# Reading a nanobody interface on a DUF3168 domain-containing protein

Target, a DUF3168 domain-containing protein: MKSLEVGKEIYSLLNGDARLTTLVENKIYPIIVEKETTYPFIVYKRSNIIPDYTKDFHLKDNVIIDIICVSNDYAQGIEIAEIVRDILEDKRTKDIQSIKLESADEDFIDDAYVQTLSFNLTINK

Starting nanobody (VHH): QLQLVESGGGLVQAGGSMRLSCAASRNLYFYFMGWHRQAPGKQRELVAKIEFGVPNYADSVKGRFTISRDNTKNTVYLQMNSLKVEDTAVYYCAAEVFIFYRFYWGQGTQVTVSS

The predicted pose of the binder on its target:
Amino acid sequence: MKSLEVGKEIYSLLNGDARLTTLVENKIYPIIVEKETTYPFIVYKRSNIIPDYTKDFHLKDNVIIDIICVSNDYAQGIEIAEIVRDILEDKRTKDIQSIKLESADEDFIDDAYVQTLSFNLTINK
Amino acid sequence: QLQLVESGGGLVQAGGSMRLSCAASRNLYFYFMGWHRQAPGKQRELVAKIEFGVPNYADSVKGRFTISRDNTKNTVYLQMNSLKVEDTAVYYCAAEVFIFYRFYWGQGTQVTVSS
């Protein structure tokens, strides 16, 4: 599986879980949200930490994906993040060897509570 | 909530160099950063932006300007080399909150290139 396509598989795993879609509906966005979206929603993206990540990455086998859970209610944000972790942590698929939670951070931006889960995906070659 | 403060503008002779700085009031993890400029009587135009560590430039400045960011200082820079009179403008630091479709602007800093 090409590393650029891993986001599609992450979307499929998240969108395939009824607990999560009951809370966020179809509001699971790659990178940038739709204008006029409403809370709660999820954004996912490949994390791209520079200065040296583009060299030496035989690590096209290891991809960092951030799952950003956004809500106007703190407890709901935590509930969404816990469901996301339950879906993804230690998940294995045909194309993904492992998914490990690297970090979890919280923030308050503008008028929303934000829970960011960073996962390290090991991709089968 | 995000505040952006530009500095480093002023008067410079054509062919010269200048570095602009934009200090942000918080870490920039949720933000795409960029520089825009507005010459007298013209519309504001994008000069450079950096999204997920990847810089992009307007054609008029490619090869002369370099955008960079220092996340430990919450600061974005625009290095401007080989300046031309046409580069005279007010330069604005801009931030896009990529999870909300919201934009923040600095107050601008004047760059004047004399012949």

The site combines strands and loops. The target's strands present a hydrophobic patch, including Val43, Ile68, Val70, Ile109 and Val114, alongside charged Lys45, Asp66 and Asp107. Its loops add the stretch from Ile31 to Lys35, Tyr39, and the acidic pair Asp110 and Asp111.

All structures and outcomes here are computed predictions, so experiments might show something different. Numbering is sequential along each chain and follows no antibody scheme. Each round mutates the template, meaning the best binder so far, and mutations carry forward only where stated.

## CDR1 and the target's strands

Would Phe30Leu + Phe98Arg strengthen the binder's grip? No, the predicted grip is far weaker. In the template, Phe30 of CDR1 lies against target Ile68, Ile109 and Val114, while Phe98 of CDR3 meets target Lys45 and Ile68. The variant cannot be placed reliably. Lost ring surface and a positive charge near Lys45 are both plausible causes.

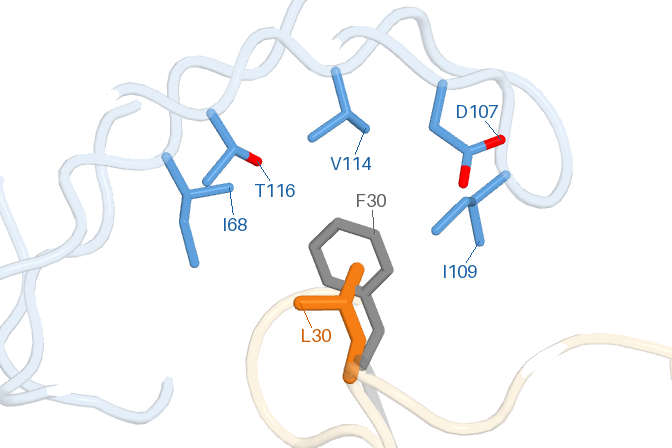
Phe30Leu is overlaid on the template's pose near target Ile68, Ile109 and Val114, with the old side chain gray, the new one orange and target residues blue. Here and below, any dashes link polar atoms that lie close in one sampled model; only those that persist from model to model count as bonds in the text.

Can I order Arg26Tyr + Phe52Tyr without losing binding? Yes, predicted binding holds about steady, though the template stays. In CDR1, Arg26's salt bridge to target Asp107 gives way to a hydrogen bond and packing against Asp107 and Ile109, perhaps a fair exchange. In CDR2, Tyr52 keeps the contact with target Ile31 but loses Lys45.

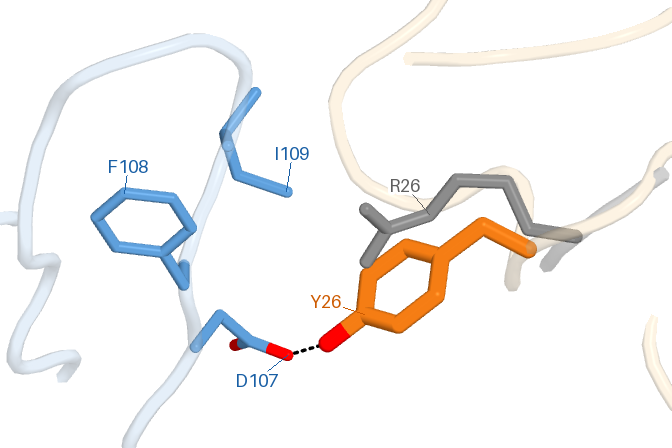
Arg26Tyr is shown beside target Asp107, Phe108 and Ile109.

Imagine a binder that differs from the template only by Phe30Ile. How would its affinity compare? Predicted affinity is far lower, with no dependable pose. Isoleucine is still hydrophobic, so target Ile68, Ile109 and Val114 seem to need the reach or flat shape of the ring.

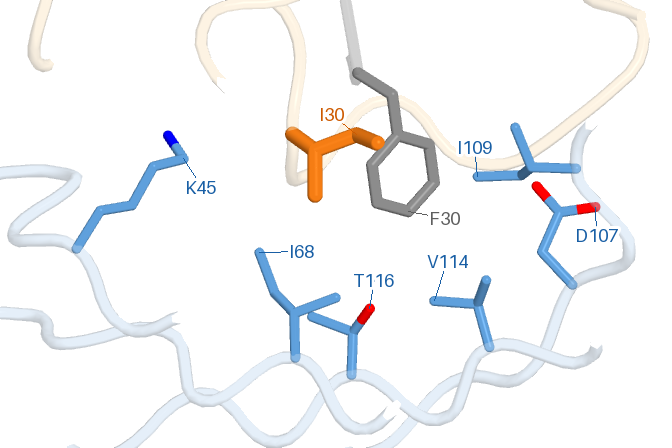
Phe30Ile is shown with target Ile68, Ile109 and Val114.

## The CDR3 tip and flanking loops

Would Ile99Leu tighten the grip? Yes, predicted binding strengthens, and this variant becomes the template. Ile99 only grazes the hydrophobic patch, whereas Leu99 settles against target Val43, Ile68 and Val70. Moving the side-chain branch outward probably improves the fit in this version of CDR3.

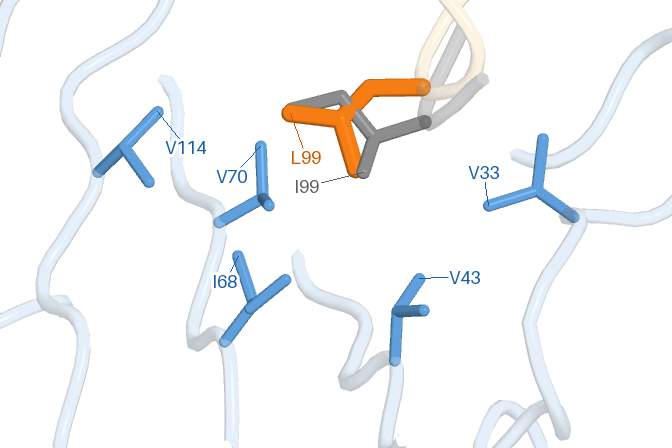
Ile99Leu is shown with target Val43, Ile68 and Val70.

Can I make Arg26Lys + Tyr101Gly and keep binding? No, predicted binding drops sharply, and the pose becomes uncertain. The template's Arg26 pairs with target Asp107 and hydrogen-bonds to the Phe108 backbone. Its Tyr101 rests on target Ile32, Val33 and Lys35 and bonds to the Val33 backbone. Lysine keeps the charge but changes the bonding geometry, and glycine removes the ring, so either could contribute.

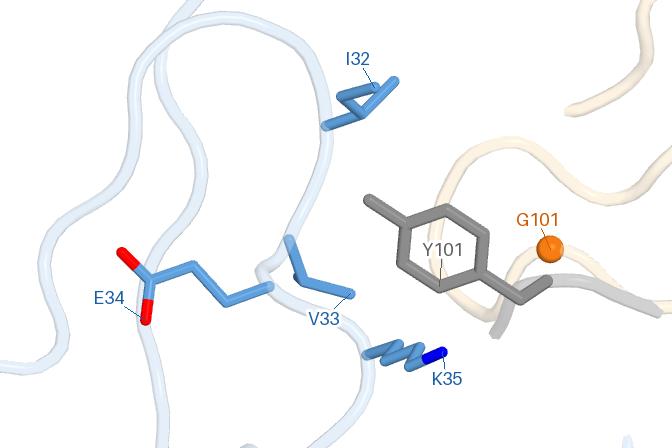
Tyr101Gly is shown beside the target loop from Ile32 to Lys35.

How would affinity compare with Asn56Asp as the only change? Computed affinity is roughly unchanged, and the template keeps Asn56. Neither side chain makes lasting contact with the target, which probably explains why this CDR2 position tolerates the charge.

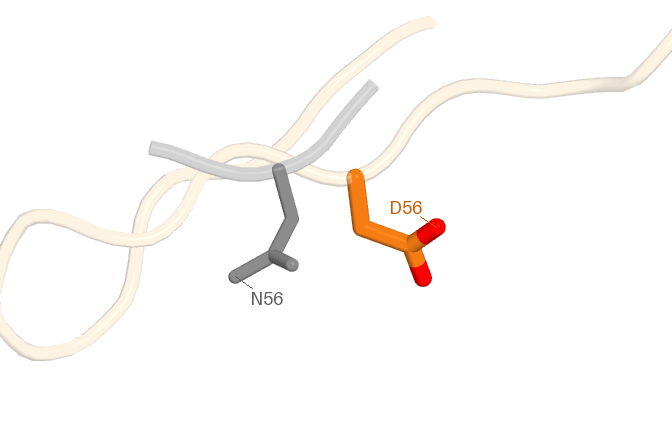
Asn56Asp is shown with no target residue close enough to draw.

Would Phe100Leu strengthen binding? No, it weakens the predicted grip. The binder's Phe100 spans target Tyr39, Phe41, Val70, Ile109, Asp110 and Ala112, and the variant has no reliable placement. With Leu99 as its neighbor, the smaller side chain may cover this surface poorly.

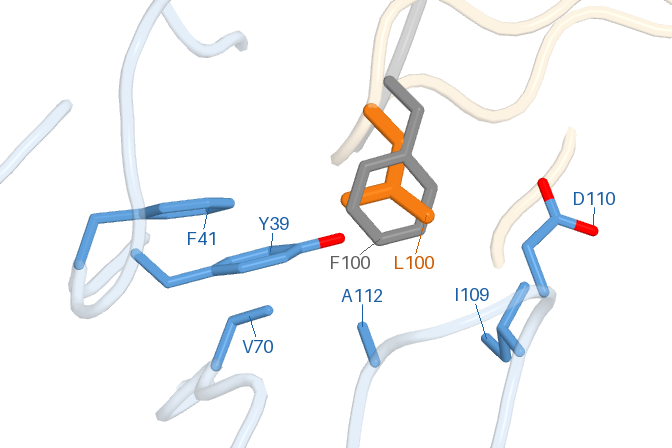
Phe100Leu is shown among target Tyr39, Phe41, Val70 and Ile109.

## The acidic edge

Is Arg26Asn safe to order? No, binding is expected to drop. Asn26 makes no steady contact, giving up arginine's salt bridge to target Asp107 and its bond to the Phe108 backbone. Asparagine is neutral and probably too short to replace them.

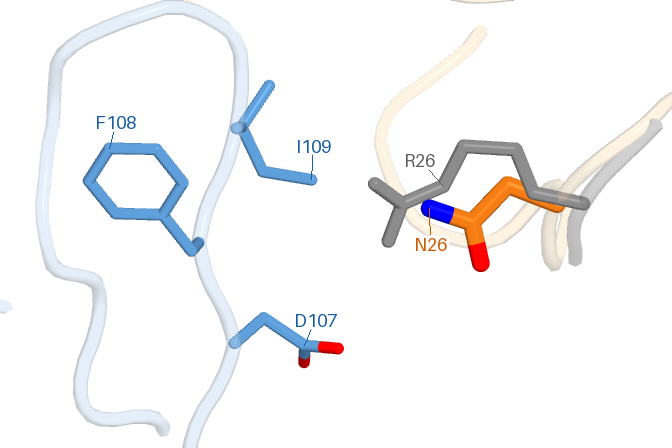
Arg26Asn is shown beside target Asp107, Phe108 and Ile109.

Suppose the template carries Arg26Asn + Val97Lys. Where does its affinity fall? Predicted affinity is far lower, and no trustworthy pose emerges. The binder's Val97 only brushes target Ile109 and Asp110. Since Arg26Asn alone costs less, lysine appears to add harm despite the nearby acid, for reasons the contacts do not reveal.

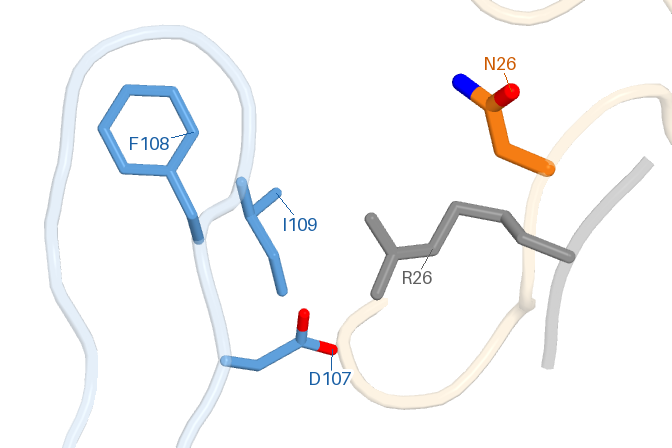
Arg26Asn, one of the paired mutations, is shown with target Asp107, Phe108 and Ile109.

## Around target Ile31, Ile32 and Asp66

Would Phe52Trp + Glu96Phe strengthen the grip? Yes, modelled binding improves, and both mutations enter the template. Trp52 touches target Ile31 and Lys45, just as Phe52 does. Glu96 has no stable partner, but Phe96 reaches target Ile32, a natural match for a nonpolar ring. The binder's Phe98 also gains contact with Ile32 and a backbone-to-backbone hydrogen bond with target Val33, while its Tyr101 lets go of Val33.

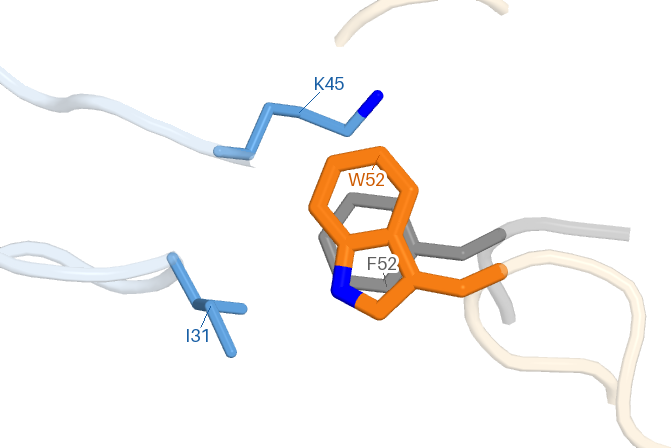
Phe52Trp is shown with target Ile31 and Lys45.

Can I order Tyr29Lys + Phe96Val without worrying about binding? No, predicted binding falls steeply, leaving no reliable pose. The template's Tyr29 hydrogen-bonds to target Asp66 and leans on Ile68 and Thr116, while its Phe96 covers target Ile32. Both rings disappear together, so their shares of the loss cannot be separated.

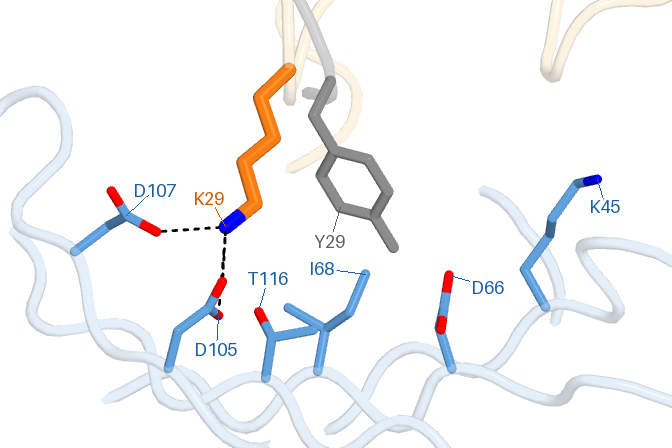
Tyr29Lys is shown near target Asp66, Ile68 and Thr116.

Picture the template with Tyr29His + Phe98Trp. How does affinity compare? It is predicted to be much lower, with the binder's placement unresolved. Histidine may not reach target Asp66 as tyrosine does. Tryptophan may crowd the space Phe98 occupies against target Ile32 and Ile68, disturbing the backbone bond to Val33.

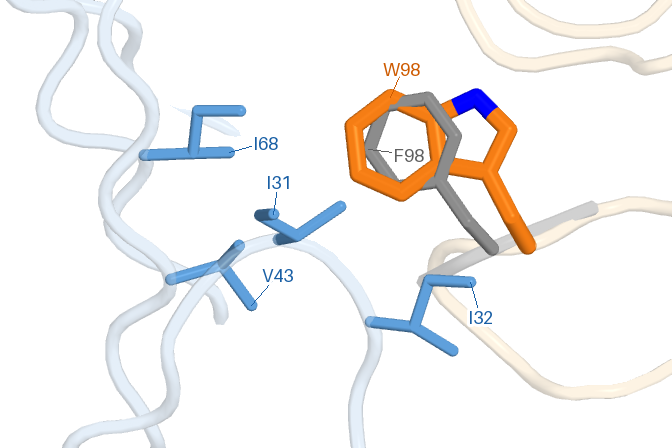
Phe98Trp is shown among target Ile31, Ile32, Val43 and Ile68.

Would Trp52Phe improve the hold? No, predicted binding stays roughly where it is, and Trp52 remains. Phe52 keeps target Ile31 but loses Lys45, which the binder's Phe98 picks up. Because undoing the tryptophan changes so little, Glu96Phe is the likely source of the earlier paired gain.

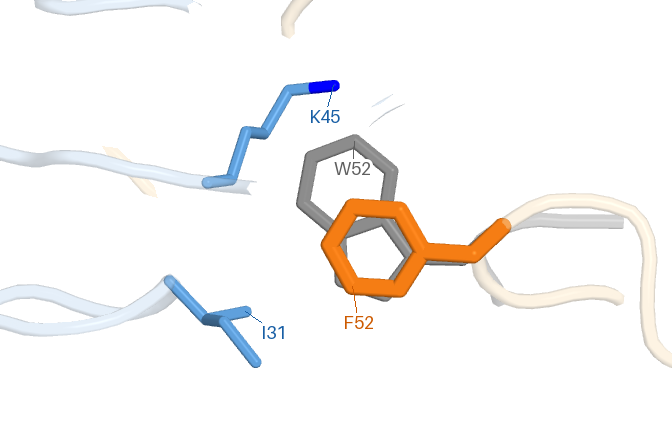
Trp52Phe is shown with target Ile31 and Lys45.

## The hydrophobic patch and its rim

Can I introduce Leu99Ile + Phe100Leu without losing binding? Yes, binding is predicted to improve, and the pair joins the template. Ile99 retains target Val43, Ile68 and Val114 but loses Val70, and Leu100 keeps only target Ile109 and Asp110. Meanwhile, the binder's Arg102 gains a hydrogen bond to target Tyr39 and a salt bridge to Asp111.

Earlier rounds favor Leu99 beside Phe100, and Phe100 beside Leu99. The positions therefore seem coupled, and changing both may let the loop settle differently.

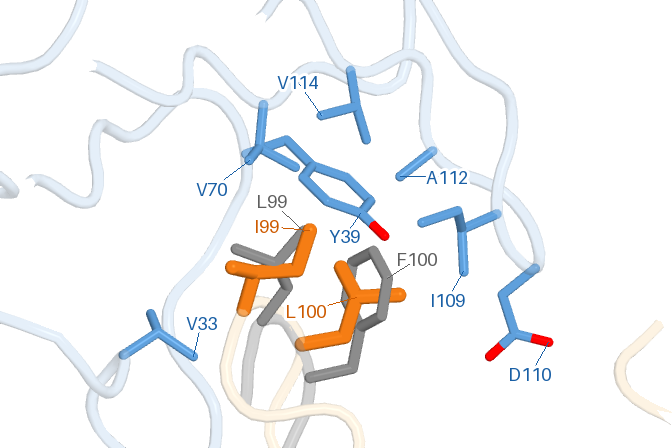
Leu99Ile + Phe100Leu is shown with target Tyr39, Val70, Ile109, Asp110 and Val114.

What happens to affinity if only Arg26Leu is introduced? Predicted affinity is lower than the template's. Arg26 pairs with target Asp107 and lies along Ile109, whereas Leu26 holds neither. Like asparagine, leucine seems to lack the long reach to a polar tip that arginine and tyrosine share.

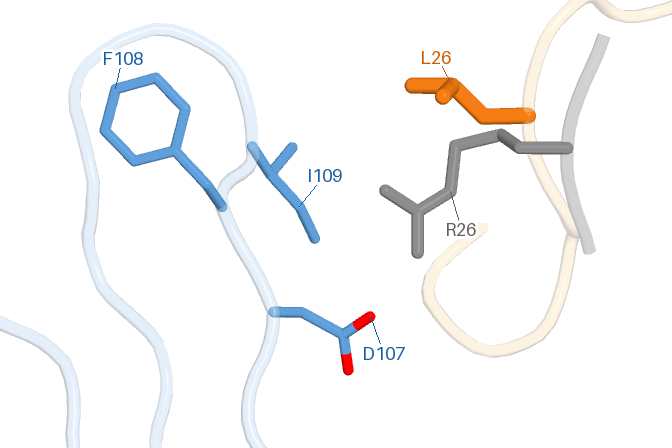
Arg26Leu is shown beside target Asp107, Phe108 and Ile109.

Would Phe96Trp + Ile99Met strengthen the grip? No, the modelled grip weakens greatly. Trp96 loses target Ile32, and Met99 trades target Val43 for Phe41 and Val70. The hydrogen bonds from binder Phe98 to target Val33 and from binder Arg102 to target Tyr39 also vanish. A bulkier ring and a longer chain may together displace CDR3.

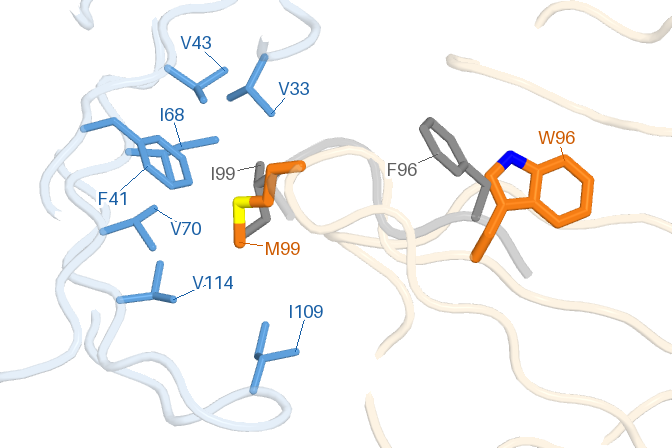
Phe96Trp + Ile99Met is shown with target Val33, Phe41, Val43, Ile68 and Val70.

Can I order Val97Gln + Tyr104His and expect binding to last? No, predicted binding drops. Gln97, like valine, merely skims target Ile109. Tyr104 hydrogen-bonds to target Asp110, which the shorter His104 hardly reaches. That lost bond is a plausible cause, although neither mutation is tested alone.

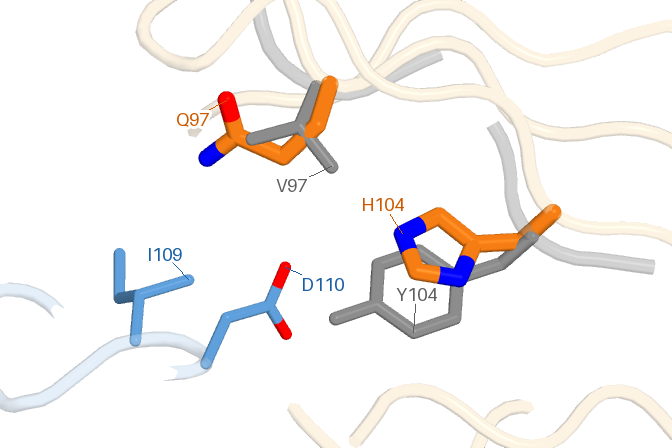
Val97Gln + Tyr104His is shown with target Ile109 and Asp110.

Imagine the template with Phe32Asn + Trp52Phe. How would its affinity compare? Predicted affinity is higher, and both mutations are kept. The binder's Phe32 touches target Ile32, while Asn32 has no steady contact. Phe52 now meets target Ile32 as well as Ile31 and Lys45. Trp52Phe alone makes little difference in an earlier template, so removing the CDR1 ring may give Phe52 room, but the gain belongs to the pair.

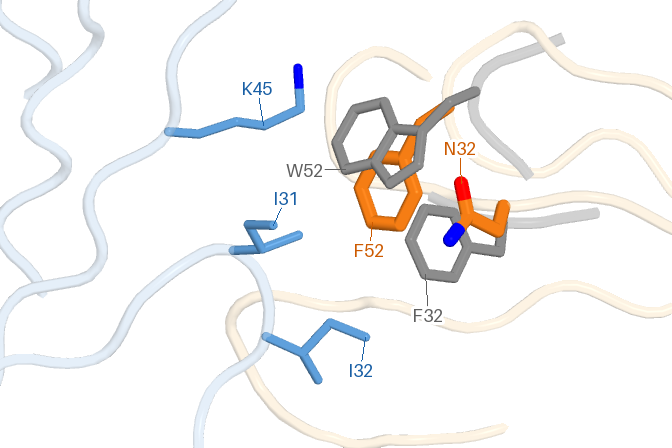
Phe32Asn + Trp52Phe is shown with target Ile31, Ile32 and Lys45.

## The whole interface

The best design overall: QLQLVESGGGLVQAGGSMRLSCAASRNLYFYNMGWHRQAPGKQRELVAKIEFGVPNYADSVKGRFTISRDNTKNTVYLQMNSLKVEDTAVYYCAAFVFILYRFYWGQGTQVTVSS

It differs from the start by Phe32Asn + Glu96Phe + Phe100Leu, since positions 52 and 99 return to their starting residues. Its predicted binding is far better than the start's, and its interface is modelled with confidence.

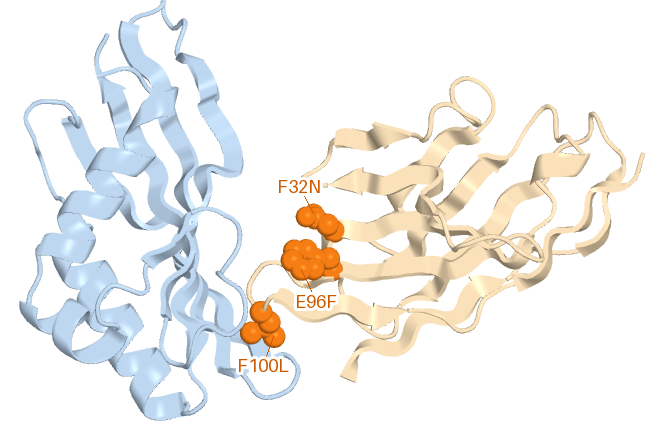
The final complex is shown with the target pale blue, the binder pale orange and side chains that differ from the start as orange spheres.

## What this target wants from a binder

The predictions favor a closely fitted hydrophobic center. Binder Phe30 covers target Ile68, Ile109 and Val114, while binder Phe52, Phe96, Phe98 and Tyr101 gather around target Ile32. Position 52 accepts several aromatic side chains and does best as phenylalanine alongside Asn32. Positions 99 and 100 are best chosen together, with Ile99 and Leu100 the preferred pair.

At the rim, they favor long side chains with polar ends: binder Arg26 for target Asp107, Tyr29 for target Asp66, Arg102 for target Asp110 and Asp111, and Tyr104 for target Asp110.

They disfavor isoleucine at binder position 30, asparagine or leucine at 26, and leucine at both 99 and 100. With less certainty, because these mutations come in pairs, they also argue against lysine or glutamine at 97, methionine at 99, and replacing the rings at 29, 96, 98, 101 or 104.